Nanobody Against Ribosomal Protein bS6: One Interface, Substitution by Substitution

The target is the small ribosomal subunit protein bS6 from an unclassified Marinitoga; the sequence may be one domain of the full protein. The binder is a nanobody, a single antibody domain that grips mainly with three loops, CDR1, CDR2 and CDR3.

Target: MKERIYEVMFIVSPELSEENRNNEVEKVKNWIEEKVGGEIQHWERWGMRKLAYRTHQGYTEGDYTWGIFKATPDKVNALDGLFRINSQNTFRWQVFRREDLEKAEKIKQKKVEENKEVVVEEPVNSEE

Starting nanobody: QVQLQESGGGSVQAGGSLKLSCAASGRAFRFYDIGWFRQAPGQDREFVATIDTSGSTYYADSVKGRFTISRDNAKNTGYLQMNSLKPEDTAVYYCAAIPPSRASFPPPIYYWGQGTQVTVSS

Predicted structure:
């Protein structure tokens, strides 16, 4: 099954201490790497930020993390279940495919292969 | 987190050209849209141009046809070529890296450079 590129965004409860919020972020990263078998491409902690909307719990802020990872589709579906079980600590999440990033990566791969062919045959281009 | 450093600013006469560079640190450059913004004294920071991760560009009406945004992901660098400069282009120019999240609840995140001064004299 072919790997795809996914985005994850999630928000950790402001009720947790900073240390416990850090542990929750690492826990989600471990879900992706160990349970899904995903490969993290980019991982970015945005920290405590005001929410656009007040939550049902009354939260006006939360601790955001944004990530991009590669994984096979059949294993990615397990993340929703893990988030749902852990929803007390991570109260909002979304995981979805980023086809635009897959297309961008294919264009980059094609350019690398073309440059390799040029270097082997004739190392003349505007970059040289 | 990405850190940005602009260069290429300076003084030029009206009708002249400048090329700004935005050097990014870290491996993440390819995951960001890159934008240029400017701020004249006493005014709000205003949008100039963006280039997304696939290379698609968008420009403010005031600079269309005169400015060209580009990026080189291999060098972790964005560029703004500014031609036919006018005195009203005088401003501090800021590079921004913008996470192109497609989630339904993203906060507004911009990573700003320090800015580079552009002065266009008549």
């Amino acid at each position: 099954m072919k790997e795809r590129i996914y985005e994850v965004m999630f928000i950790v409860s402001p009720e947790l201490s900073e240390e416990n919020r850090n542990n929750e972020v690492e826990k989600v990263k471990n879900w992706i790497e160990e349970k899904v078998g995903g490969e993290i491409q980019h991982w970015e902690r945005w920290g405590m930020r005001k929410l656009a909307y007040r939550t049902h719990q009354g939260y006006t802020e939360g601790d955001y993390t944004w990530g991009i990872f590669k994984a096979t589709p059949d294993k990615v579906n397990a993340l929703d279940g893990l988030f749902r079980i852990n929803s007390q600590n991570t109260f909002r999440w979304q995981v979805f495919r980023r086809e635009d990033l897959e297309k961008a990566e294919k264009i980059k791969q094609k350019k690398v292969e073309e440059n390799k062919e040029v270097v082997v045959e004739e190392p003349v281009n505007s970059e040289e | 987190q990405v850190q940005l450093q602009e260069s290429g600013g300076g003084s030029v006469q009206a009708g002249g050209s400048l090329k700004l560079s935005c050097a990014a640190s870290g491996r993440a450059f390819r995951f960001y849209d890159i934008g240029w913004f400017r701020q004249a004294p006493g005014q709000d920071r205003e949008f100039v141009a963006t280039i997304d991760t696939s290379g698609s560009t968008y420009y403010a009406d005031s600079v269309k046809g005169r400015f060209t945004i580009s990026r080189d992901n291999a060098k972790n660098t964005g560029y703004l070529q500014m031609n036919s400069l006018k005195p009203e282009d005088t401003a501090v120019y800021y590079c921004a890296a913008i996470p192109p999240s497609r989630a339904s609840f993203p906060p507004p995140i911009y990573y700003w450079g320090q800015g580079t001064q552009v002065t266009v004299s008549s």

Residues are numbered sequentially along each chain, not by an antibody scheme. Every structure here is predicted, and each verdict on binding rests on how well the interface in that predicted structure scores; nothing has been measured.

The site is a strand surface on the target, rich in large side chains such as W46, W66, W93 and F96, bordered by a helix carrying D100, L101 and K108. The binder's long CDR3 covers most of it. In the starting model, P99, P100, F105, P107 and I109 lie against the target's strands, S101 hydrogen-bonds to the target's E7, and R102 forms a salt bridge with its D100. From CDR1, F31 rests on the target's Q41, H42 and I68, while Y32 reaches H42 and E44. Each design below is compared with the current lead, the best so far.

1. Design 1 carries two substitutions, F31L in CDR1 and Y111K in CDR3. It comes out far behind in the prediction, so the starting nanobody remains the current lead. F31 had covered the target's Q41, H42 and I68, and Y111 had hydrogen-bonded to its E44 and W46. With both changed, the model cannot place either new side chain reliably. Losing two aromatic rings at once may be the cause, but the pair cannot be separated.

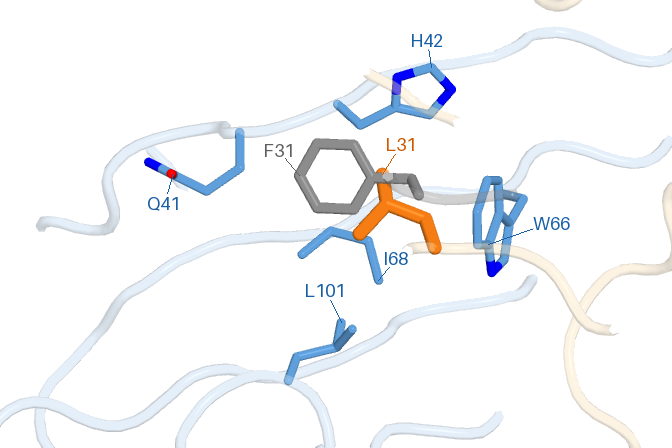
F31L in close-up beside the target's Q41, H42, W66, I68 and L101, with the old side chain gray, the new one orange and the target blue. In every panel, a dashed line is a polar contact in that particular model; the description keeps to bonds found in a majority of the models.

2. Design 2 makes one substitution in CDR3, S101T. The predicted effect is about neutral, and the current lead stays. Both S101 and T101 hydrogen-bond to the target's E7. The threonine also leans on the target's M9, W46 and W66, but that extra contact brings no predicted gain. Keeping the hydroxyl probably explains why so little changes.

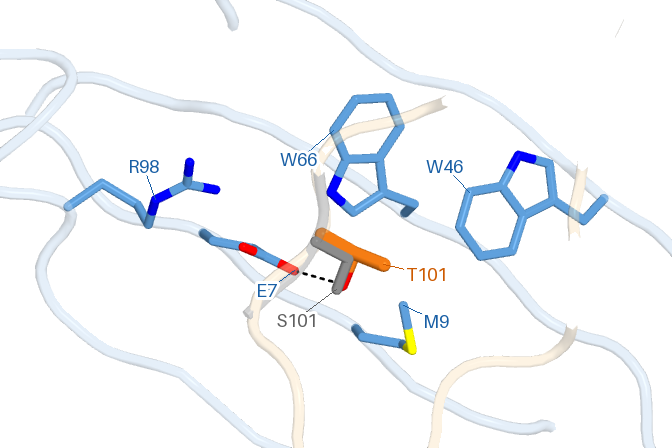
S101T beside the target's E7, M9, W46, W66 and R98.

3. Design 3 pairs P99D with R102L, both in CDR3. It is much less likely to bind, by the model, and is not carried forward. P99 had sat against the target's W46 and W66; R102 had bridged to the target's D100 and covered its F96 and R98. Neither replacement settles into a dependable position. Leucine cannot form the salt bridge, a likely part of the loss, though P99D may contribute too.

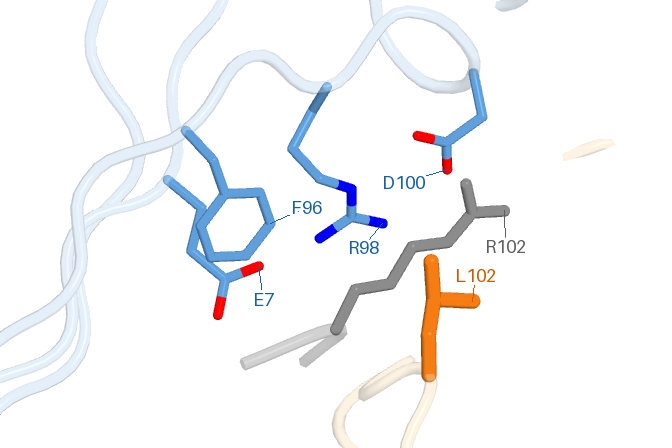
R102L, laid onto the earlier design's pose, beside the target's E7, F96, R98 and D100.

4. Design 4 tests R30N in CDR1. It is a poorer predicted binder, and the current lead holds. R30 sits near the target's K108, where two positive charges should repel, yet removing one does not help. N30 finds no lasting contact with the target, and P107 lets go of the target's R49. These contacts do not really explain the result.

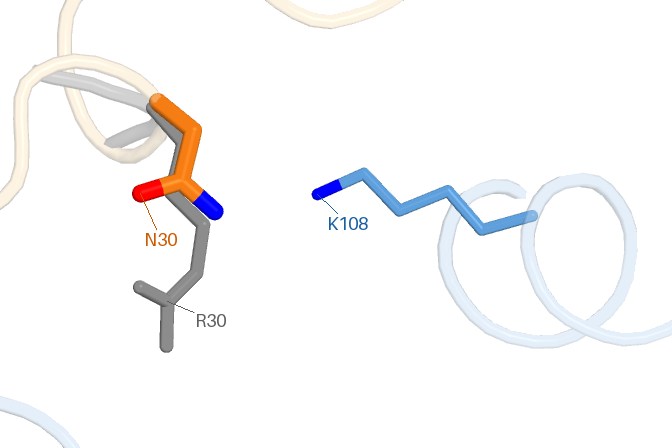
R30N beside the target's K108, with the old binder laid onto the new pose.

5. Design 5 changes CDR2 with T53V. It comes out ahead in the prediction and becomes the current lead. T53 only grazed the target's L101 and A104, whereas V53 rests firmly against L101. Trading a hydroxyl for a methyl group probably suits this greasy leucine better.

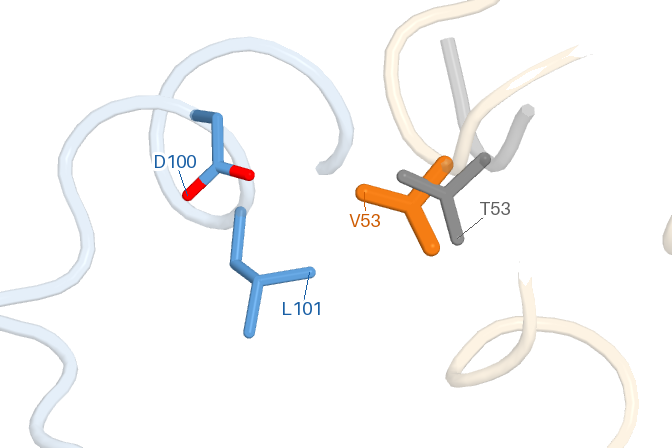
T53V beside the target's D100 and L101.

6. Design 6 returns to the same position with V53Q. The predicted effect is strongly negative, and V53 stays in the lead. Glutamine merely brushes the target's L101, and the whole binder moves in the model, bringing S101 against the target's W66. A longer, polar side chain is likely a poor partner for leucine.

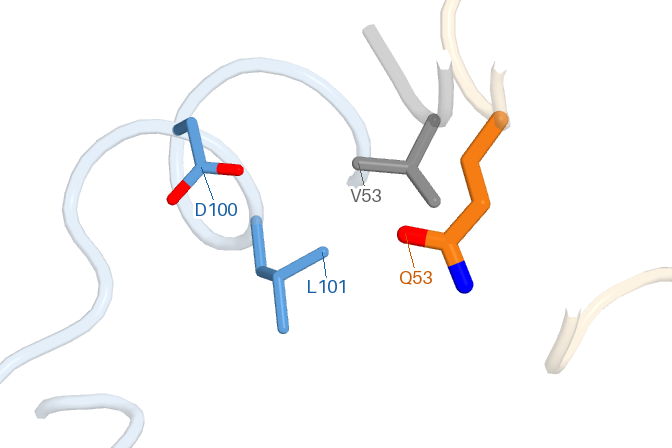
V53Q beside the target's D100 and L101.

7. Design 7 tries S101T again, now alongside V53. The prediction again shows roughly no change, and the current lead stays. T101 keeps the hydrogen bond to the target's E7 and adds contact with M9 and W46. Elsewhere, the backbone of F105 gains a hydrogen bond to the target's Y64, while Y32 no longer rests on its E44. The shared hydroxyl remains the simplest explanation for the near tie.

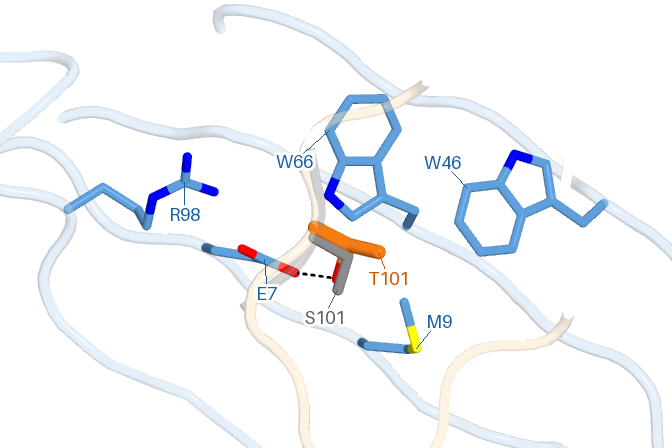
S101T, in the lead carrying V53, beside the target's E7, M9, W46, W66 and R98.

8. Design 8 substitutes P99I in CDR3. It comes out behind in the prediction and is set aside. Isoleucine still covers the target's W46 and W66, as proline did. F31 and V53 even gain contacts, with the target's L101 and D100 respectively, but Y32 loses E44 and A103 loses F96. The contacts pull both ways and do not settle why the design fares worse.

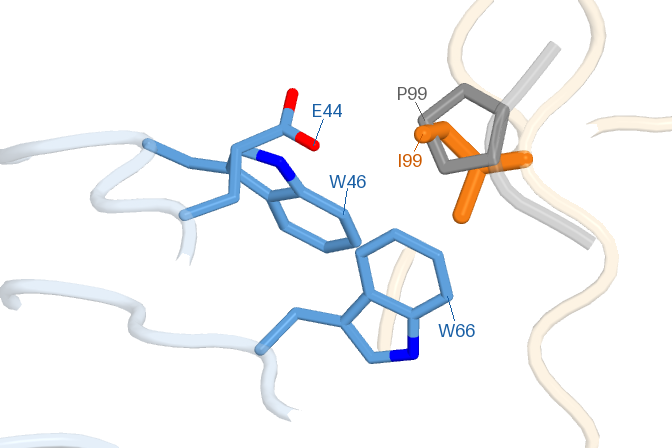
P99I beside the target's E44, W46 and W66.

9. Design 9 makes two neighboring CDR3 substitutions, S104P and F105H. It is a better predicted binder and becomes the current lead. S104 had hydrogen-bonded to the target's Q94, which P104 now simply lies against. F105 had covered M9, I11, R92, W93 and Q94; H105 instead meets the target's A52. F31 gains L101, V53 gains D100 and Y32 gains a hydrogen bond to H42, while A103 and P106 lose contacts. The gains elsewhere may matter, but the pair's credit cannot be divided.

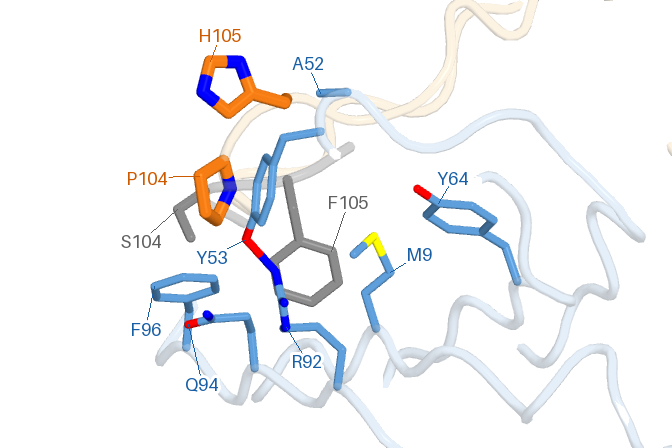
S104P and F105H beside the target's M9, A52, Y53, Y64, R92, Q94 and F96.

10. Design 10 changes CDR1 with R30I. By the model it is less likely to bind, and R30 is kept. In the current lead, R30 only skims the target's Q41 and L101; I30 skims L101 and K108 instead. F31 also loses its contact with L101. That loss may contribute, but such light contacts at position 30 give no firm explanation.

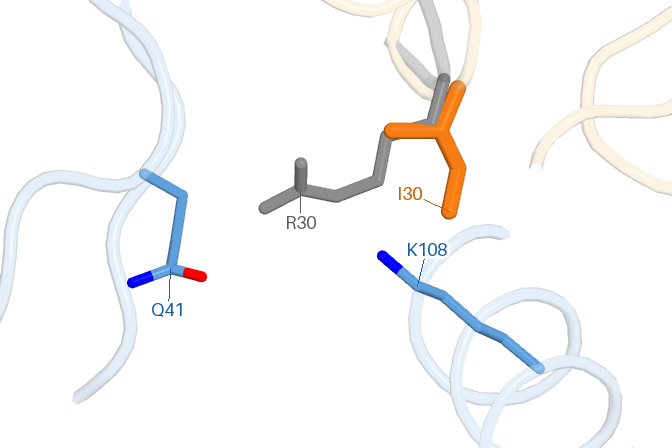
R30I beside the target's Q41 and K108.

11. Design 11 places S101R in CDR3. It falls far behind in the prediction, so the current lead stands. The hydrogen bond to the target's E7 disappears, and R101 lies against W46 instead. The binder shifts, and R102 loses its salt bridge with the target's D100. P106 picks up new contacts with W46, R49 and Y64, without rescuing the design. Arginine is probably too large for the place serine occupies.

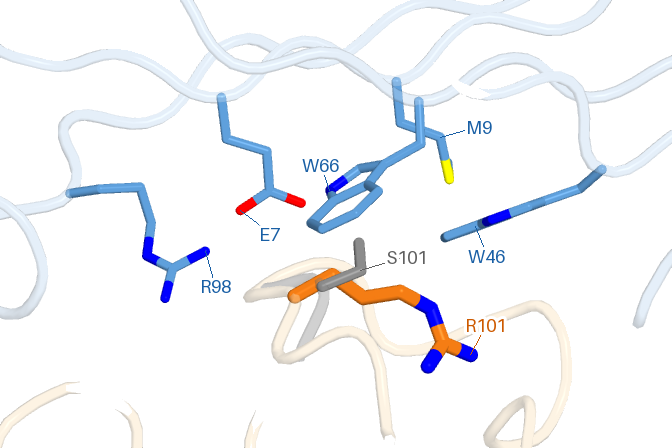
S101R beside the target's E7, M9, W46, W66 and R98.

12. Design 12 combines R102H and I109Y, both in CDR3. It is a far poorer predicted binder, and neither substitution is kept. H102 still hydrogen-bonds to the target's E7 and covers F96 and R98, but loses the salt bridge with D100 and the bond to the backbone of R97. Y109 keeps R49 but not W46, and the binder is repositioned. The missing salt bridge is a plausible factor, though the two changes cannot be told apart.

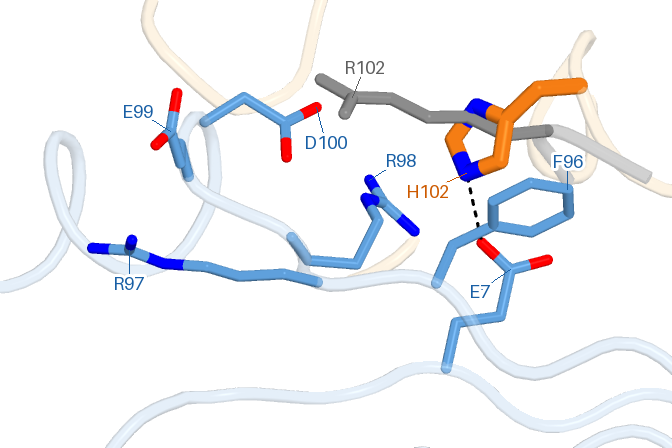
R102H beside the target's E7, F96, R97, R98, E99 and D100.

13. Design 13 tests I109R on its own. The predicted effect is strongly negative, and I109 remains. Isoleucine had sat against the target's W46 and R49; arginine only brushes R49. Nearby, P107 loses its side-chain contacts with W46, R49 and Y64, though its backbone gains a hydrogen bond to R49. Placing a positive charge near the target's own arginine likely works against the design.

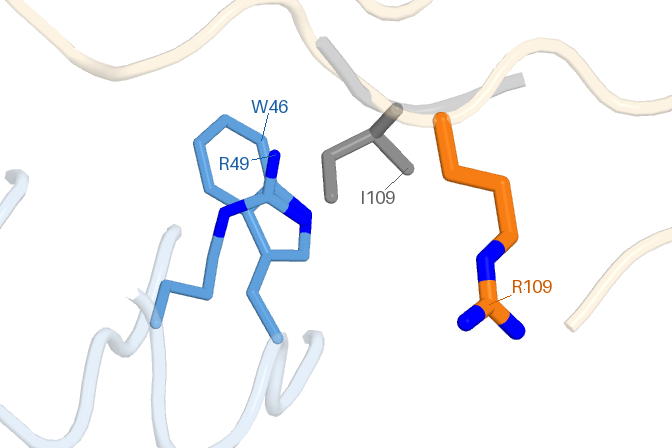
I109R beside the target's W46 and R49.

14. Design 14 puts threonine back in CDR2 with V53T. It comes out behind in the prediction, and valine is retained. V53 had rested on the target's D100 and L101; T53 just grazes L101. F31 also loses L101, and Y32 loses its hydrogen bond to H42. As before, threonine's polar hydroxyl probably serves this leucine less well than valine's methyl.

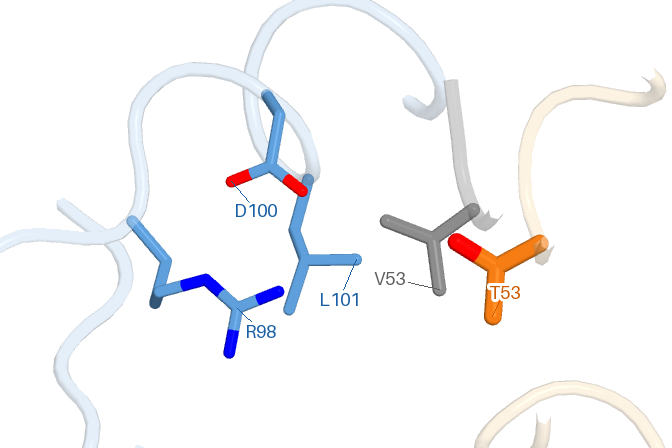
V53T beside the target's R98, D100 and L101.

15. Design 15 changes three CDR3 positions with R102M, I109E and Y111R. It is far less likely to bind, by the model, and the current lead is unchanged. The replaced residues had supplied the salt bridge to the target's D100, cover for W46 and R49, and a hydrogen bond to E44. None of the new side chains is placed with confidence. Methionine cannot replace arginine's charge, but the share owed to each substitution is unknown.

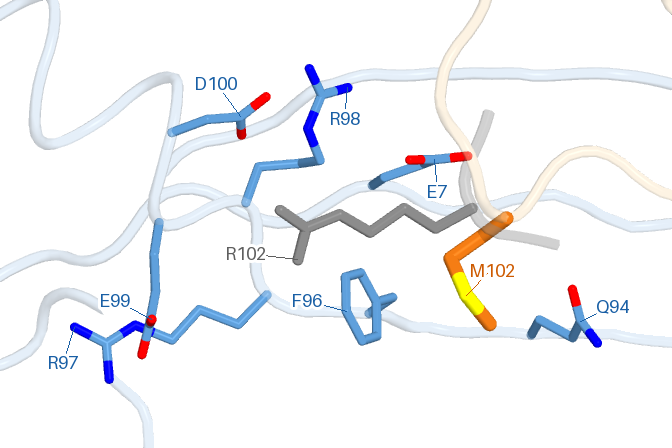
R102M beside the target's E7, Q94, F96, R97, R98, E99 and D100.

16. Design 16 combines S54A in CDR2 with H105F and P106A in CDR3. It comes out ahead in the prediction and becomes the current lead. A54 rests on the target's D100, which S54 only grazed. F105 regains M9, I11, R92, W93 and Q94, plus a backbone hydrogen bond to Y64, while A106 makes only light contacts. P104 loses Q94. The restored aromatic cover is a reasonable partial explanation, but the three substitutions were not tested separately.

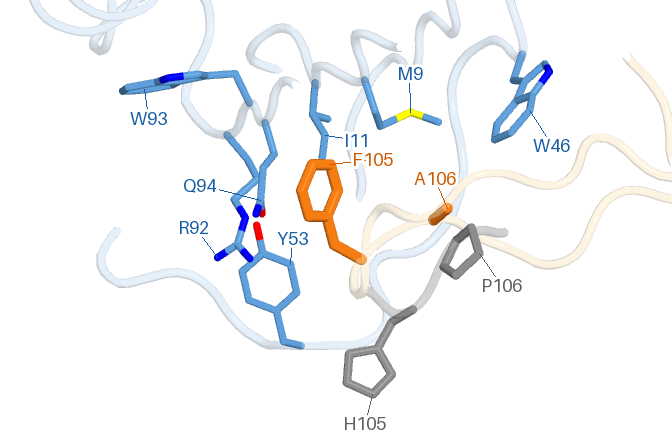
H105F and P106A beside the target's M9, I11, W46, Y53, R92, W93 and Q94.

17. Design 17 carries F31P in CDR1 with I109V and Y111F in CDR3. It is a far poorer predicted binder and is not carried forward. F31 had covered the target's Q41, H42, I68 and L101, I109 its W46 and R49, and Y111 had hydrogen-bonded to E44. All three replacements are left without a trustworthy placement. Phenylalanine lacks tyrosine's hydroxyl and proline lacks an aromatic ring, but the loss cannot be assigned to one position.

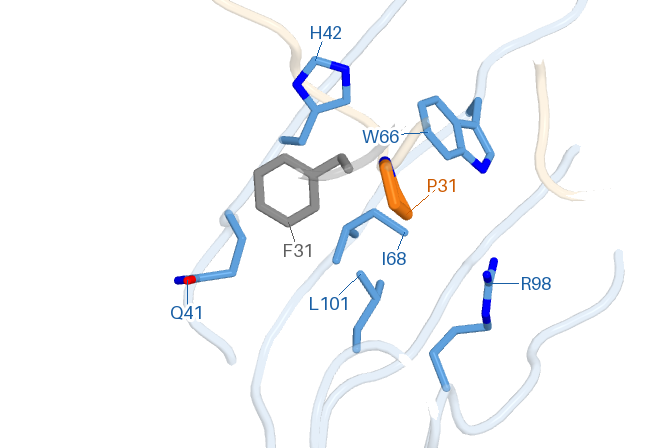
F31P, laid onto the earlier design's pose, beside the target's Q41, H42, W66, I68, R98 and L101.

The best design overall is design 16, predicted to be a far better binder than the starting nanobody. It differs from the start by T53V, S54A, S104P and P106A; position 105 is phenylalanine again.

Final nanobody: QVQLQESGGGSVQAGGSLKLSCAASGRAFRFYDIGWFRQAPGQDREFVATIDVAGSTYYADSVKGRFTISRDNAKNTGYLQMNSLKPEDTAVYYCAAIPPSRAPFAPPIYYWGQGTQVTVSS

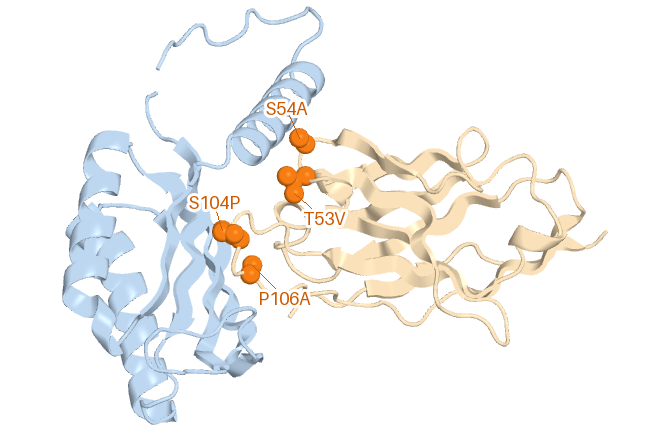
The whole final complex, with the target pale blue, the binder pale orange and the side chains that differ from the start as orange spheres.

What this target wants, as far as the predictions go, is a CDR3 that covers its aromatic strand surface while meeting its acidic residues with the right partners. The clearest lesson is at position 53: beside the target's L101, small, nonpolar valine is favored over threonine and, more strongly, over glutamine. At 101, a small hydroxyl side chain facing the target's E7 is favored; serine and threonine are nearly equal, and bulky arginine is best avoided. At 109, isoleucine against W46 and R49 is favored over arginine, while the other replacements there came only in combinations.

Proline at 99 is favored over isoleucine beside W46 and W66, and arginine at 30 over asparagine or isoleucine, though the contacts explain neither preference well. Arginine at 102 looks valuable for its salt bridge with D100: every design that replaced it fell far behind, but always with another substitution present. The same caution covers the aromatic residues F31 and Y111, which are sensible to keep. Alanine at 54, and proline, phenylalanine and alanine at 104 to 106, are favored as part of the final combination, not as separately proven choices.